# Side-chain replacements in a nanobody against a DUF4258 protein

The target is a DUF4258 domain-containing protein from Planctomycetota, possibly a single domain of it.

Target sequence: MNLHDALIDWDEPDDENSNTGHIAEHGLTPDEVESALFDGDTTFDVSDSSGRPIAFGKTVTGRFIAIVFEVLNIADPLIVRPITAYEVSEPRK

Starting nanobody, numbered sequentially like the target: QVQLQESGGGLVQPGGSLRLSCSASGSVSSLKSMGWYRQALGKQRELVANIASNGYALYIDSVKGRFTISRDNAKNMVYLQMNSLKPEDTAVYFCNASKEFLFNIDDEDVYWGQGTQVTVSS

The predicted pose of the binder on its target:
């Protein structure tokens, strides 16, 4: 499956518990998170500790990030909700 | 290096039930997800349900509440319980497995069964 057509569920930025606020605490913007989610080299897994899906990808700004998310709807449309995101060390190949 | 074998397809009346099974063998320890796709005559293959190794399950809207995916990691089995079947569910059902979860999966990391026919007809 491809995330290209996904809708990304973002809260209003002025909500204190917003997902936009959570990623901002790590110095990330919604545009950076989306660029990593939509990147073709991004890898996807599930976290054993949280049980949620997790993505590892590079932003258009050159940052390598982890994104914890939920799939609100898998198709027609695909809807993904980021929970948090943070910069991590990129594994060298 | 991973082989998938489906079973449990057949002919049922509308409102009936079927349980599909998929057995995985070979290099199964590397698999991160398993699932079911279906292909109706003249249509593209579509996702039905996917389940991660930790039990995280996803369904397309048209089957939510009617279909349940489950897995038995000890036996390397995945199941699809299909209840309240409709004529629109008629398709070849394919077991699928992959080394990555859901998205951006390279073709070499994806494995398919041969398919099992499900026909829902009066």
């Amino acid at each position: 499956m491809n995330l290209h057509d996904a809708l990304i569920d973002w809260d209003e930025p002025d909500d204190e518990n917003s997902n936009t606020g959570h990623i901002a605490e790590h110095g990330l913007t919604p545009d950076e998170v989306e660029s990593a989610l939509f990147d073709g080299d991004t890898t996807f897994d599930v976290s054993d500790s949280s049980g949620r899906p997790i993505a590892f990808g590079k932003t258009v700004t050159g940052r390598f990030i982890a994104i914890v998310f939920e799939v609100l709807n898998i198709a027609d449309p695909l809807i993904v909700r980021p929970i948090t995101a943070y910069e991590v060390s990129e594994p060298r190949k | 290096q991973v082989q998938l074998q489906e079973s449990g397809g057949g002919l049922v009346q509308p409102g009936g039930s079927l349980r599909l099974s998929c057995s995985a063998s070979g290099s199964v320890s590397s698999l991160k997800s398993m699932g079911w796709y279906r292909q109706a005559l003249g249509k593209q293959r579509e996702l039905v349900a996917n389940i991660a190794s930790n039990g995280y399950a996803l369904y397309i809207d048209s089957v939510k509440g009617r279909f349940t995916i489950s897995r038995d990691n000890a036996k390397n089995m995945v199941y699809l319980q299909m209840n309240s079947l409709k004529p629109e569910d008629t398709a070849v059902y394919f077991c699928n497995a992959s080394k990555e979860f859901l998205f951006n999966i390279d073709d070499e990391d994806v494995y398919w069964g041969q398919g099992t026919q499900v026909t829902v007809s009066s």

All structures and binding outcomes here are computer predictions, not measurements.

Round 1. The replacement F101→L, in the nanobody's CDR3, makes predicted affinity fall sharply. F101 lies against target F44, D45, V46 and P53, and forms a main-chain hydrogen bond with F44. Leucine loses that bond and the contact with P53, while binder K32 loses its salt bridge to target D45. Binder L58 and F103 find new contacts, but a smaller, branched side chain seems a poor substitute for the flat ring. The starting design remains the incumbent, the best design so far.

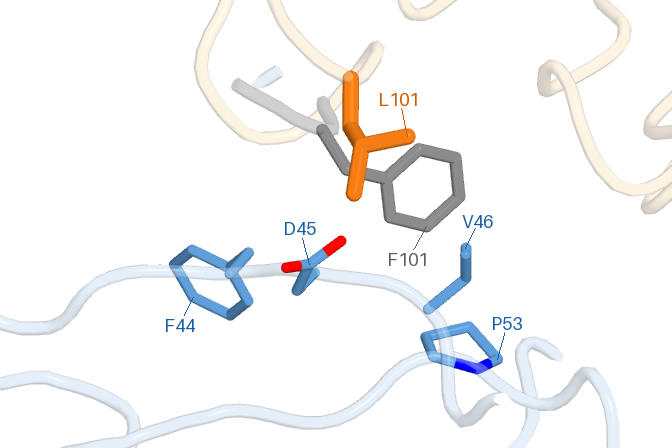
F101→L beside target F44, D45, V46 and P53, with the old side chain gray, the new one orange and target residues blue. In every panel, a dashed line is a polar contact in that particular model; the text follows the consensus of the predictions, so the two can differ.

Round 2. With S53→R in CDR2, the design ranks higher. Neither serine nor arginine makes a lasting contact with the target, and the main-chain bond between binder F101 and target F44 drops out, so the contacts do not explain the gain. A positive charge near the target's acidic D45 and D48 may help at a distance. R53 is carried forward.

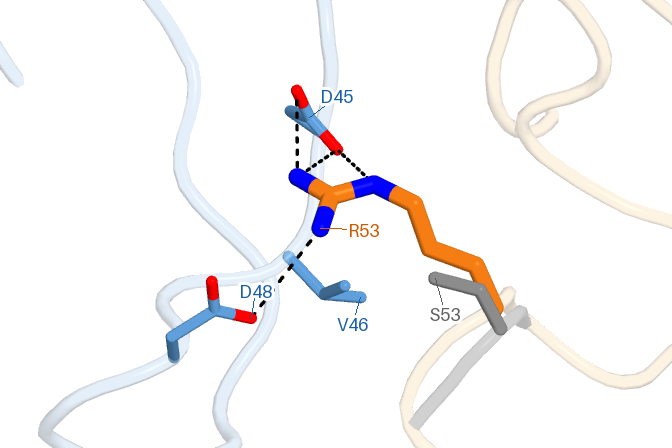
S53→R with target D45, V46 and D48.

Round 3. Predicted affinity drops steeply on N104→D in CDR3. The asparagine hydrogen-bonds to the backbone of target D39 and T42 and rests against G40, whereas aspartate only grazes target M1. Aspartate cannot donate hydrogen bonds as an amide does, and its charge may be unwelcome beside this acidic stretch of the target. The incumbent keeps N104.

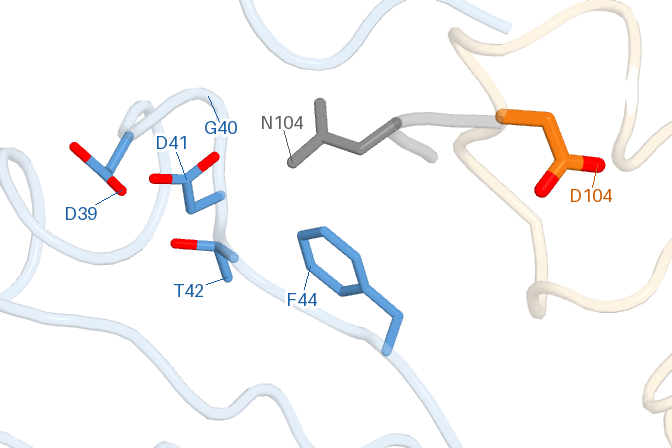
N104→D with target D39, G40, D41, T42 and F44.

Round 4. E108→P, further along CDR3, raises predicted affinity. Neither residue has a sustained contact with the target, yet the interface shifts. Binder Y37 gains a hydrogen bond to the backbone of target M1, binder N50 meets M1, and binder L58 reaches target I74. Lost are the salt bridge from binder K32 to target D45, the hydrogen bond from binder Y56 to target E70, and the packing of binder F103 on target L3. Proline may act indirectly, by restricting the loop's shape or removing a negative charge near an acidic target. This variant becomes the incumbent.

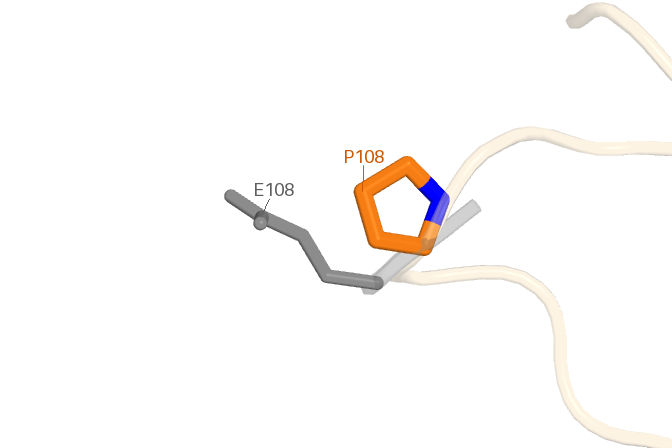
E108→P, with the old binder laid onto the new pose and no target residue near enough to draw.

Round 5. Y56→F in CDR2 leaves predicted affinity about level. Tyrosine sits against target P53, and phenylalanine keeps that contact while adding V46. The ring appears to do the work, with little contribution from the hydroxyl. Y56 stays.

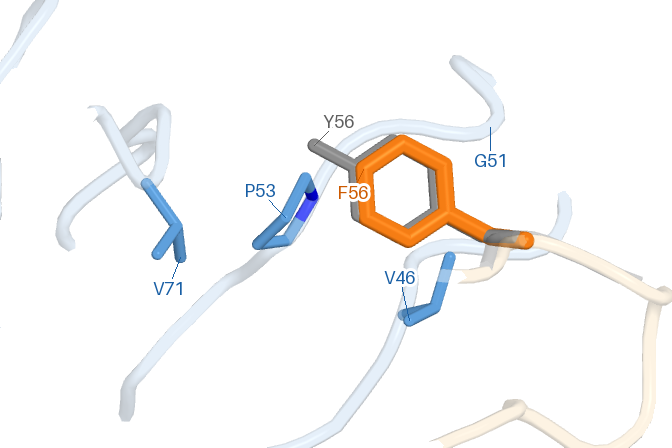
Y56→F with target V46, G51, P53 and V71.

Round 6. The F101→W variant ranks lower. Tryptophan retains the phenylalanine's contacts with target F44, D45, V46 and P53, including the main-chain bond, and extends to F69 and V71. Nearby, binder Y56 gains contact with target V46 as binder N54 loses it. Touching more of the target is not necessarily better, and the larger ring may crowd its neighbors. The penalty is milder than for leucine, which suggests a preference for an aromatic ring of phenylalanine's size. F101 is retained.

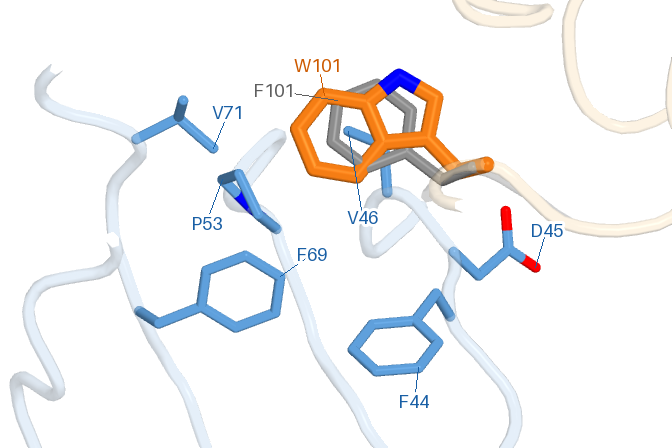
F101→W with target F44, D45, V46, P53, F69 and V71.

Round 7. E100→G/F101→S brings a large fall in predicted affinity. In the incumbent, E100 contacts target T43 and hydrogen-bonds to the backbone of F44, while F101 covers the adjoining surface. The variant has no reliably placed complex from which to read new contacts. Losing both side chains probably strips CDR3 of its hold on this strand, though their shares cannot be separated. Neither replacement is kept.

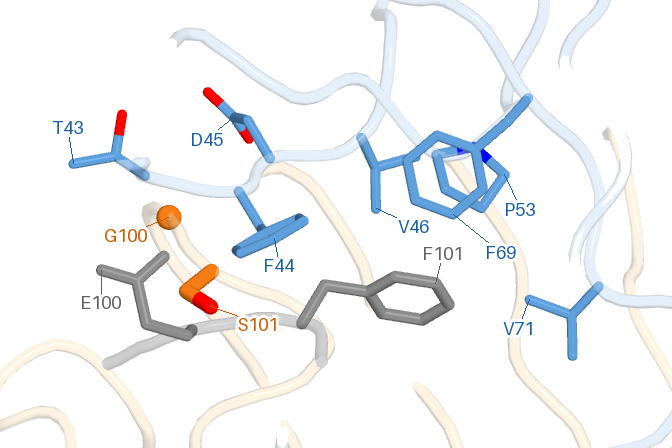
E100→G/F101→S with target T43, F44, D45, V46, P53, F69 and V71.

Round 8. After A52→G in CDR2, the ranking is essentially unchanged. The alanine methyl group rests on target V46, which glycine scarcely reaches. Binder Y56 picks up contact with V46, perhaps making up the difference. The incumbent keeps A52.

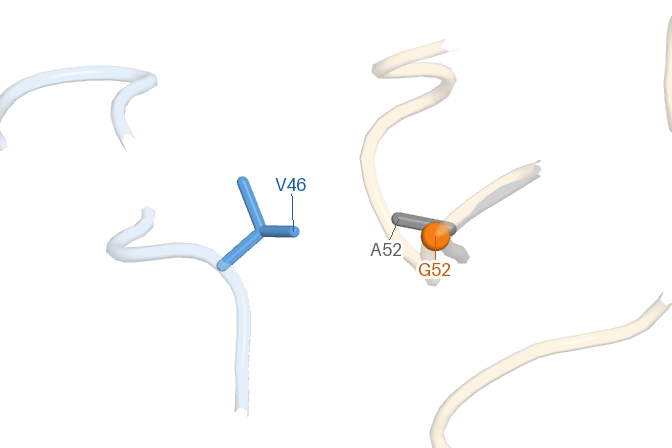
A52→G with target V46.

Round 9. Y56→F/E100→R ranks far lower. The variant yields no dependable bound arrangement, so it is unclear what becomes of Y56's contact with target P53 or E100's contacts with T43 and F44. Since Y56→F alone is neutral in this same incumbent, suspicion falls on the arginine or on the combination. A long, positive side chain may fit poorly against the target backbone here. The pair is discarded.

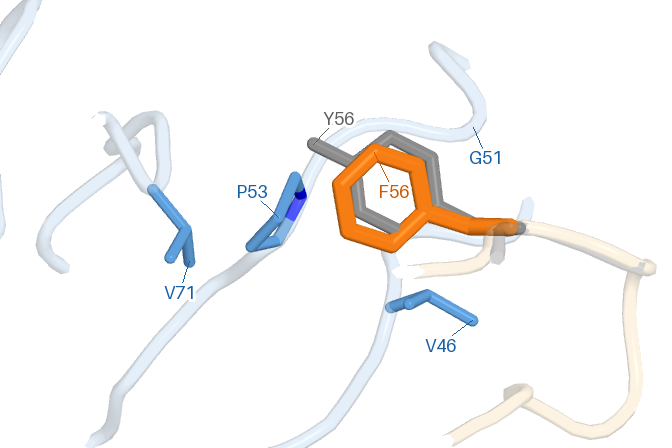
Y56→F with target V46, G51, P53 and V71, the variant laid onto the earlier design's pose.

Round 10. Predicted affinity falls heavily with F101→D. The ring that covers target F44, D45, V46 and P53 gives way to a small carboxylate, and the nanobody can no longer be positioned with confidence. Burying a charge on a largely nonpolar patch, next to target D45, is likely to be costly. The incumbent stands.

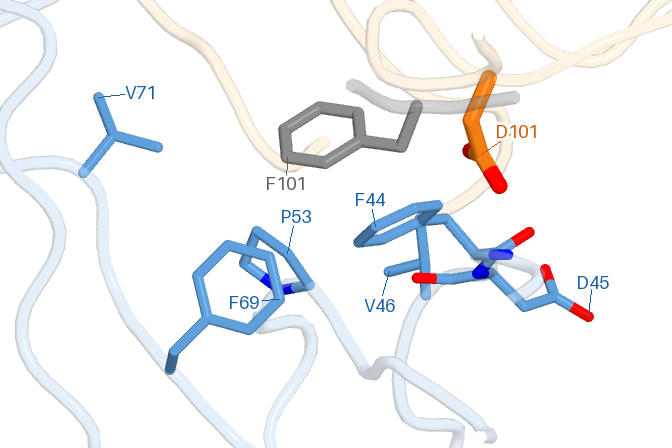
F101→D with target F44, D45, V46, P53, F69 and V71.

Round 11. The pair L58→W/N104→I lowers predicted affinity greatly. In the incumbent, L58 of CDR2 contacts target V71 and I74. N104 now lies against target L3 and H4, a different site from that in round 3, hydrogen-bonding to the backbone of both and to the H4 side chain. The variant's placement is too uncertain to interpret. Tryptophan may be too bulky, and isoleucine cannot make the amide's bonds, but neither can be singled out. Both are dropped.

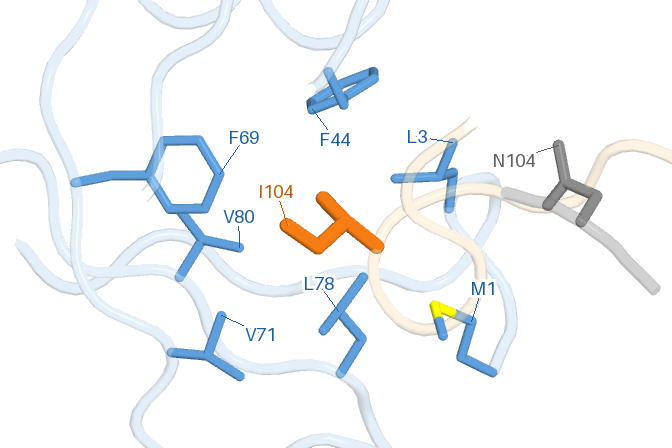
N104→I with target M1, L3, F44, F69, V71, L78 and V80, the variant laid onto the earlier design's pose.

Round 12. N104→A ranks much lower than the incumbent. Alanine gives up the hydrogen bonds and packing with target L3 and H4 and merely brushes M1. Binder Y37 and N50 also lose M1, and binder L102 loses L3. Elsewhere, binder K32 regains its salt bridge to target D45 and binder Y56 bonds to the backbone of target V71, without rescuing the design. A methyl group seems too little to hold the target's N-terminal segment, and N104 stays.

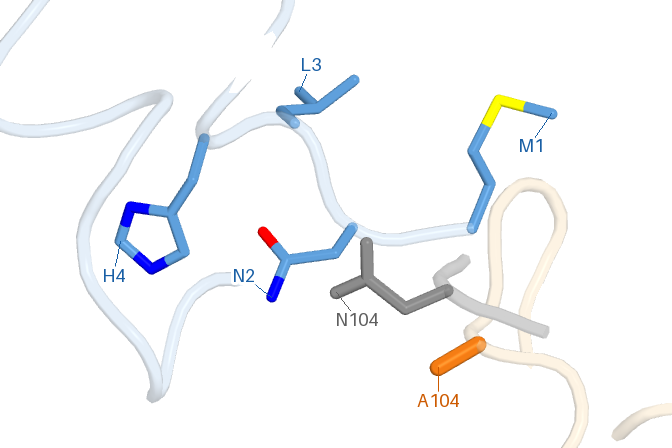
N104→A with target M1, N2, L3 and H4.

Round 13. L58→P makes no clear difference to predicted affinity. Leucine touches target V71 and I74, while proline keeps only I74. Binder Y56 gains a hydrogen bond to the V71 backbone, which may offset the lost packing. The position tolerates a smaller nonpolar residue, but L58 remains in the incumbent.

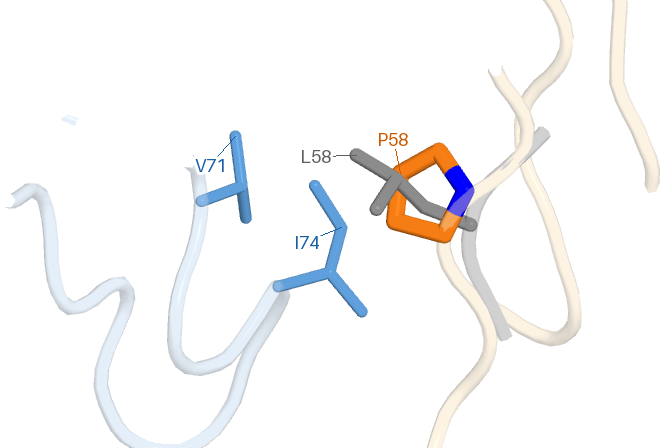
L58→P with target V71 and I74.

Round 14. With E100→N/N104→D, predicted affinity rises. N100 keeps the glutamate's hydrogen bond to the backbone of target F44 and packs against F44 instead of T43. D104 preserves the asparagine's packing and hydrogen bonds with target L3 and H4. Binder R53 now lies along target D45 and V46 and bonds to the V46 backbone, although binder F101 loses V46 and binder L102 loses L3.

The contrast with round 3 suggests that context matters. There, position 104 starts beside an acidic stretch, whereas here it faces backbone NH groups and a histidine, plausible partners for a carboxylate. The pair also moves a negative charge along the loop without adding one. Neither replacement can be credited alone, and both enter the incumbent.

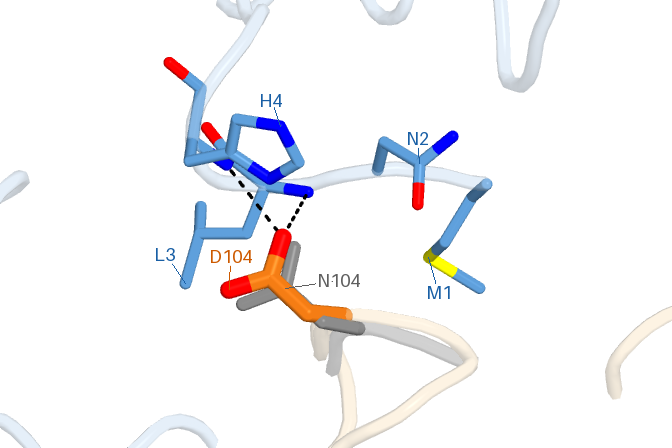
N104→D with target M1, N2, L3 and H4.

Round 15. N100→P sends predicted affinity far down. Asparagine lies against target F44 and bonds to its backbone, while the proline variant has no well-defined binding position. Proline offers no hydrogen-bond donor and constrains the main chain, which may disturb the neighboring F101 as well. N100 is kept.

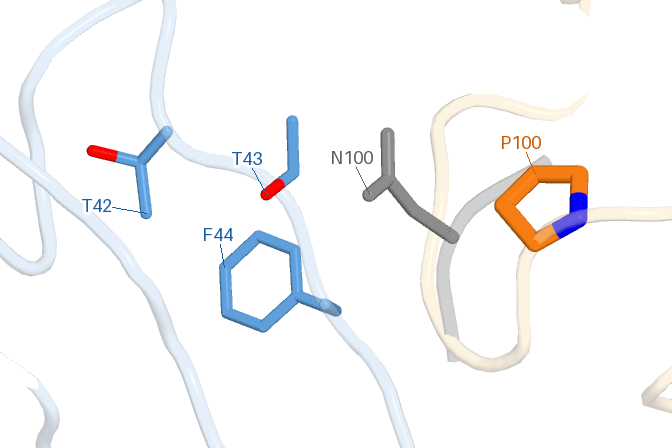
N100→P with target T42, T43 and F44.

Round 16. F103→Y/D104→V ranks about even with the incumbent. Y103 reproduces the phenylalanine's contact with target M1 and its main-chain bond to L3. V104 still touches target H4 but loses the aspartate's hydrogen bonds, and binder L102 trades target L78 for L3. Side-chain hydrogen bonds at 104 therefore seem dispensable in this setting, perhaps because valine's packing or the tyrosine compensates. The incumbent is unchanged.

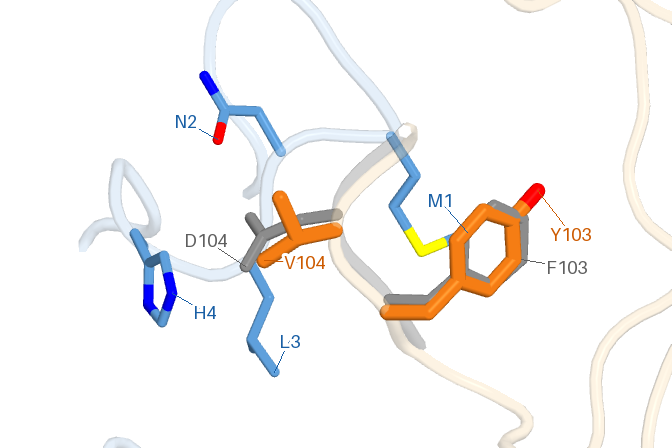
F103→Y/D104→V with target M1, N2, L3 and H4.

The best design is that of round 14, carrying S53→R/E100→N/N104→D/E108→P. It ranks far above the starting nanobody, and its interface is predicted with confidence.

Final sequence: QVQLQESGGGLVQPGGSLRLSCSASGSVSSLKSMGWYRQALGKQRELVANIARNGYALYIDSVKGRFTISRDNAKNMVYLQMNSLKPEDTAVYFCNASKNFLFDIDDPDVYWGQGTQVTVSS

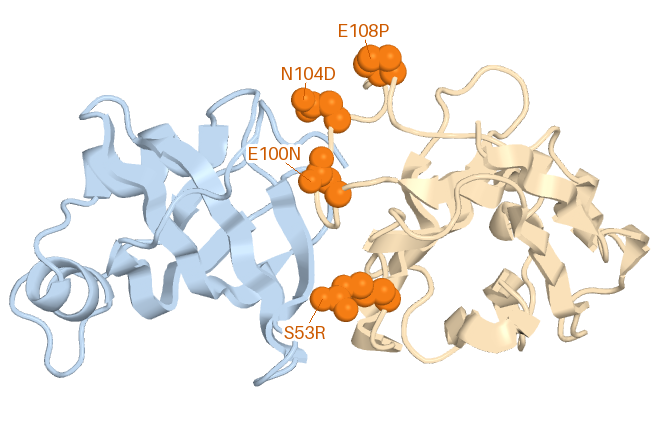
The final complex, with the target pale blue, the binder pale orange and side chains that differ from the start as orange spheres.

The predictions favor a binder whose CDR3 engages both the target's strand around F44 and its N-terminal segment. Binder position 101 does best with phenylalanine, set against target F44, D45 and P53. Position 100 suits a polar residue that can bond to the F44 backbone, asparagine or glutamate. Binder L102 supplies nonpolar contact with target M1, F44, F69 and L78, and an aromatic residue at 103 rests on M1 while its main chain pairs with L3. Position 104 appears to need a side chain that reaches target H4: asparagine serves, as do aspartate alongside N100 and valine alongside Y103.

Around this core, the predictions favor proline at binder position 108 and arginine at 53, which in the final complex forms salt bridges with target D45 and D48. Binder positions 52, 56 and 58 each accept a modest change. The replacements to avoid are leucine, tryptophan or aspartate at 101, proline at 100 and alanine at 104, with glycine or arginine at 100 also suspect. Aspartate at 104 is disfavored when the loop lies beside the target's acidic stretch at D39.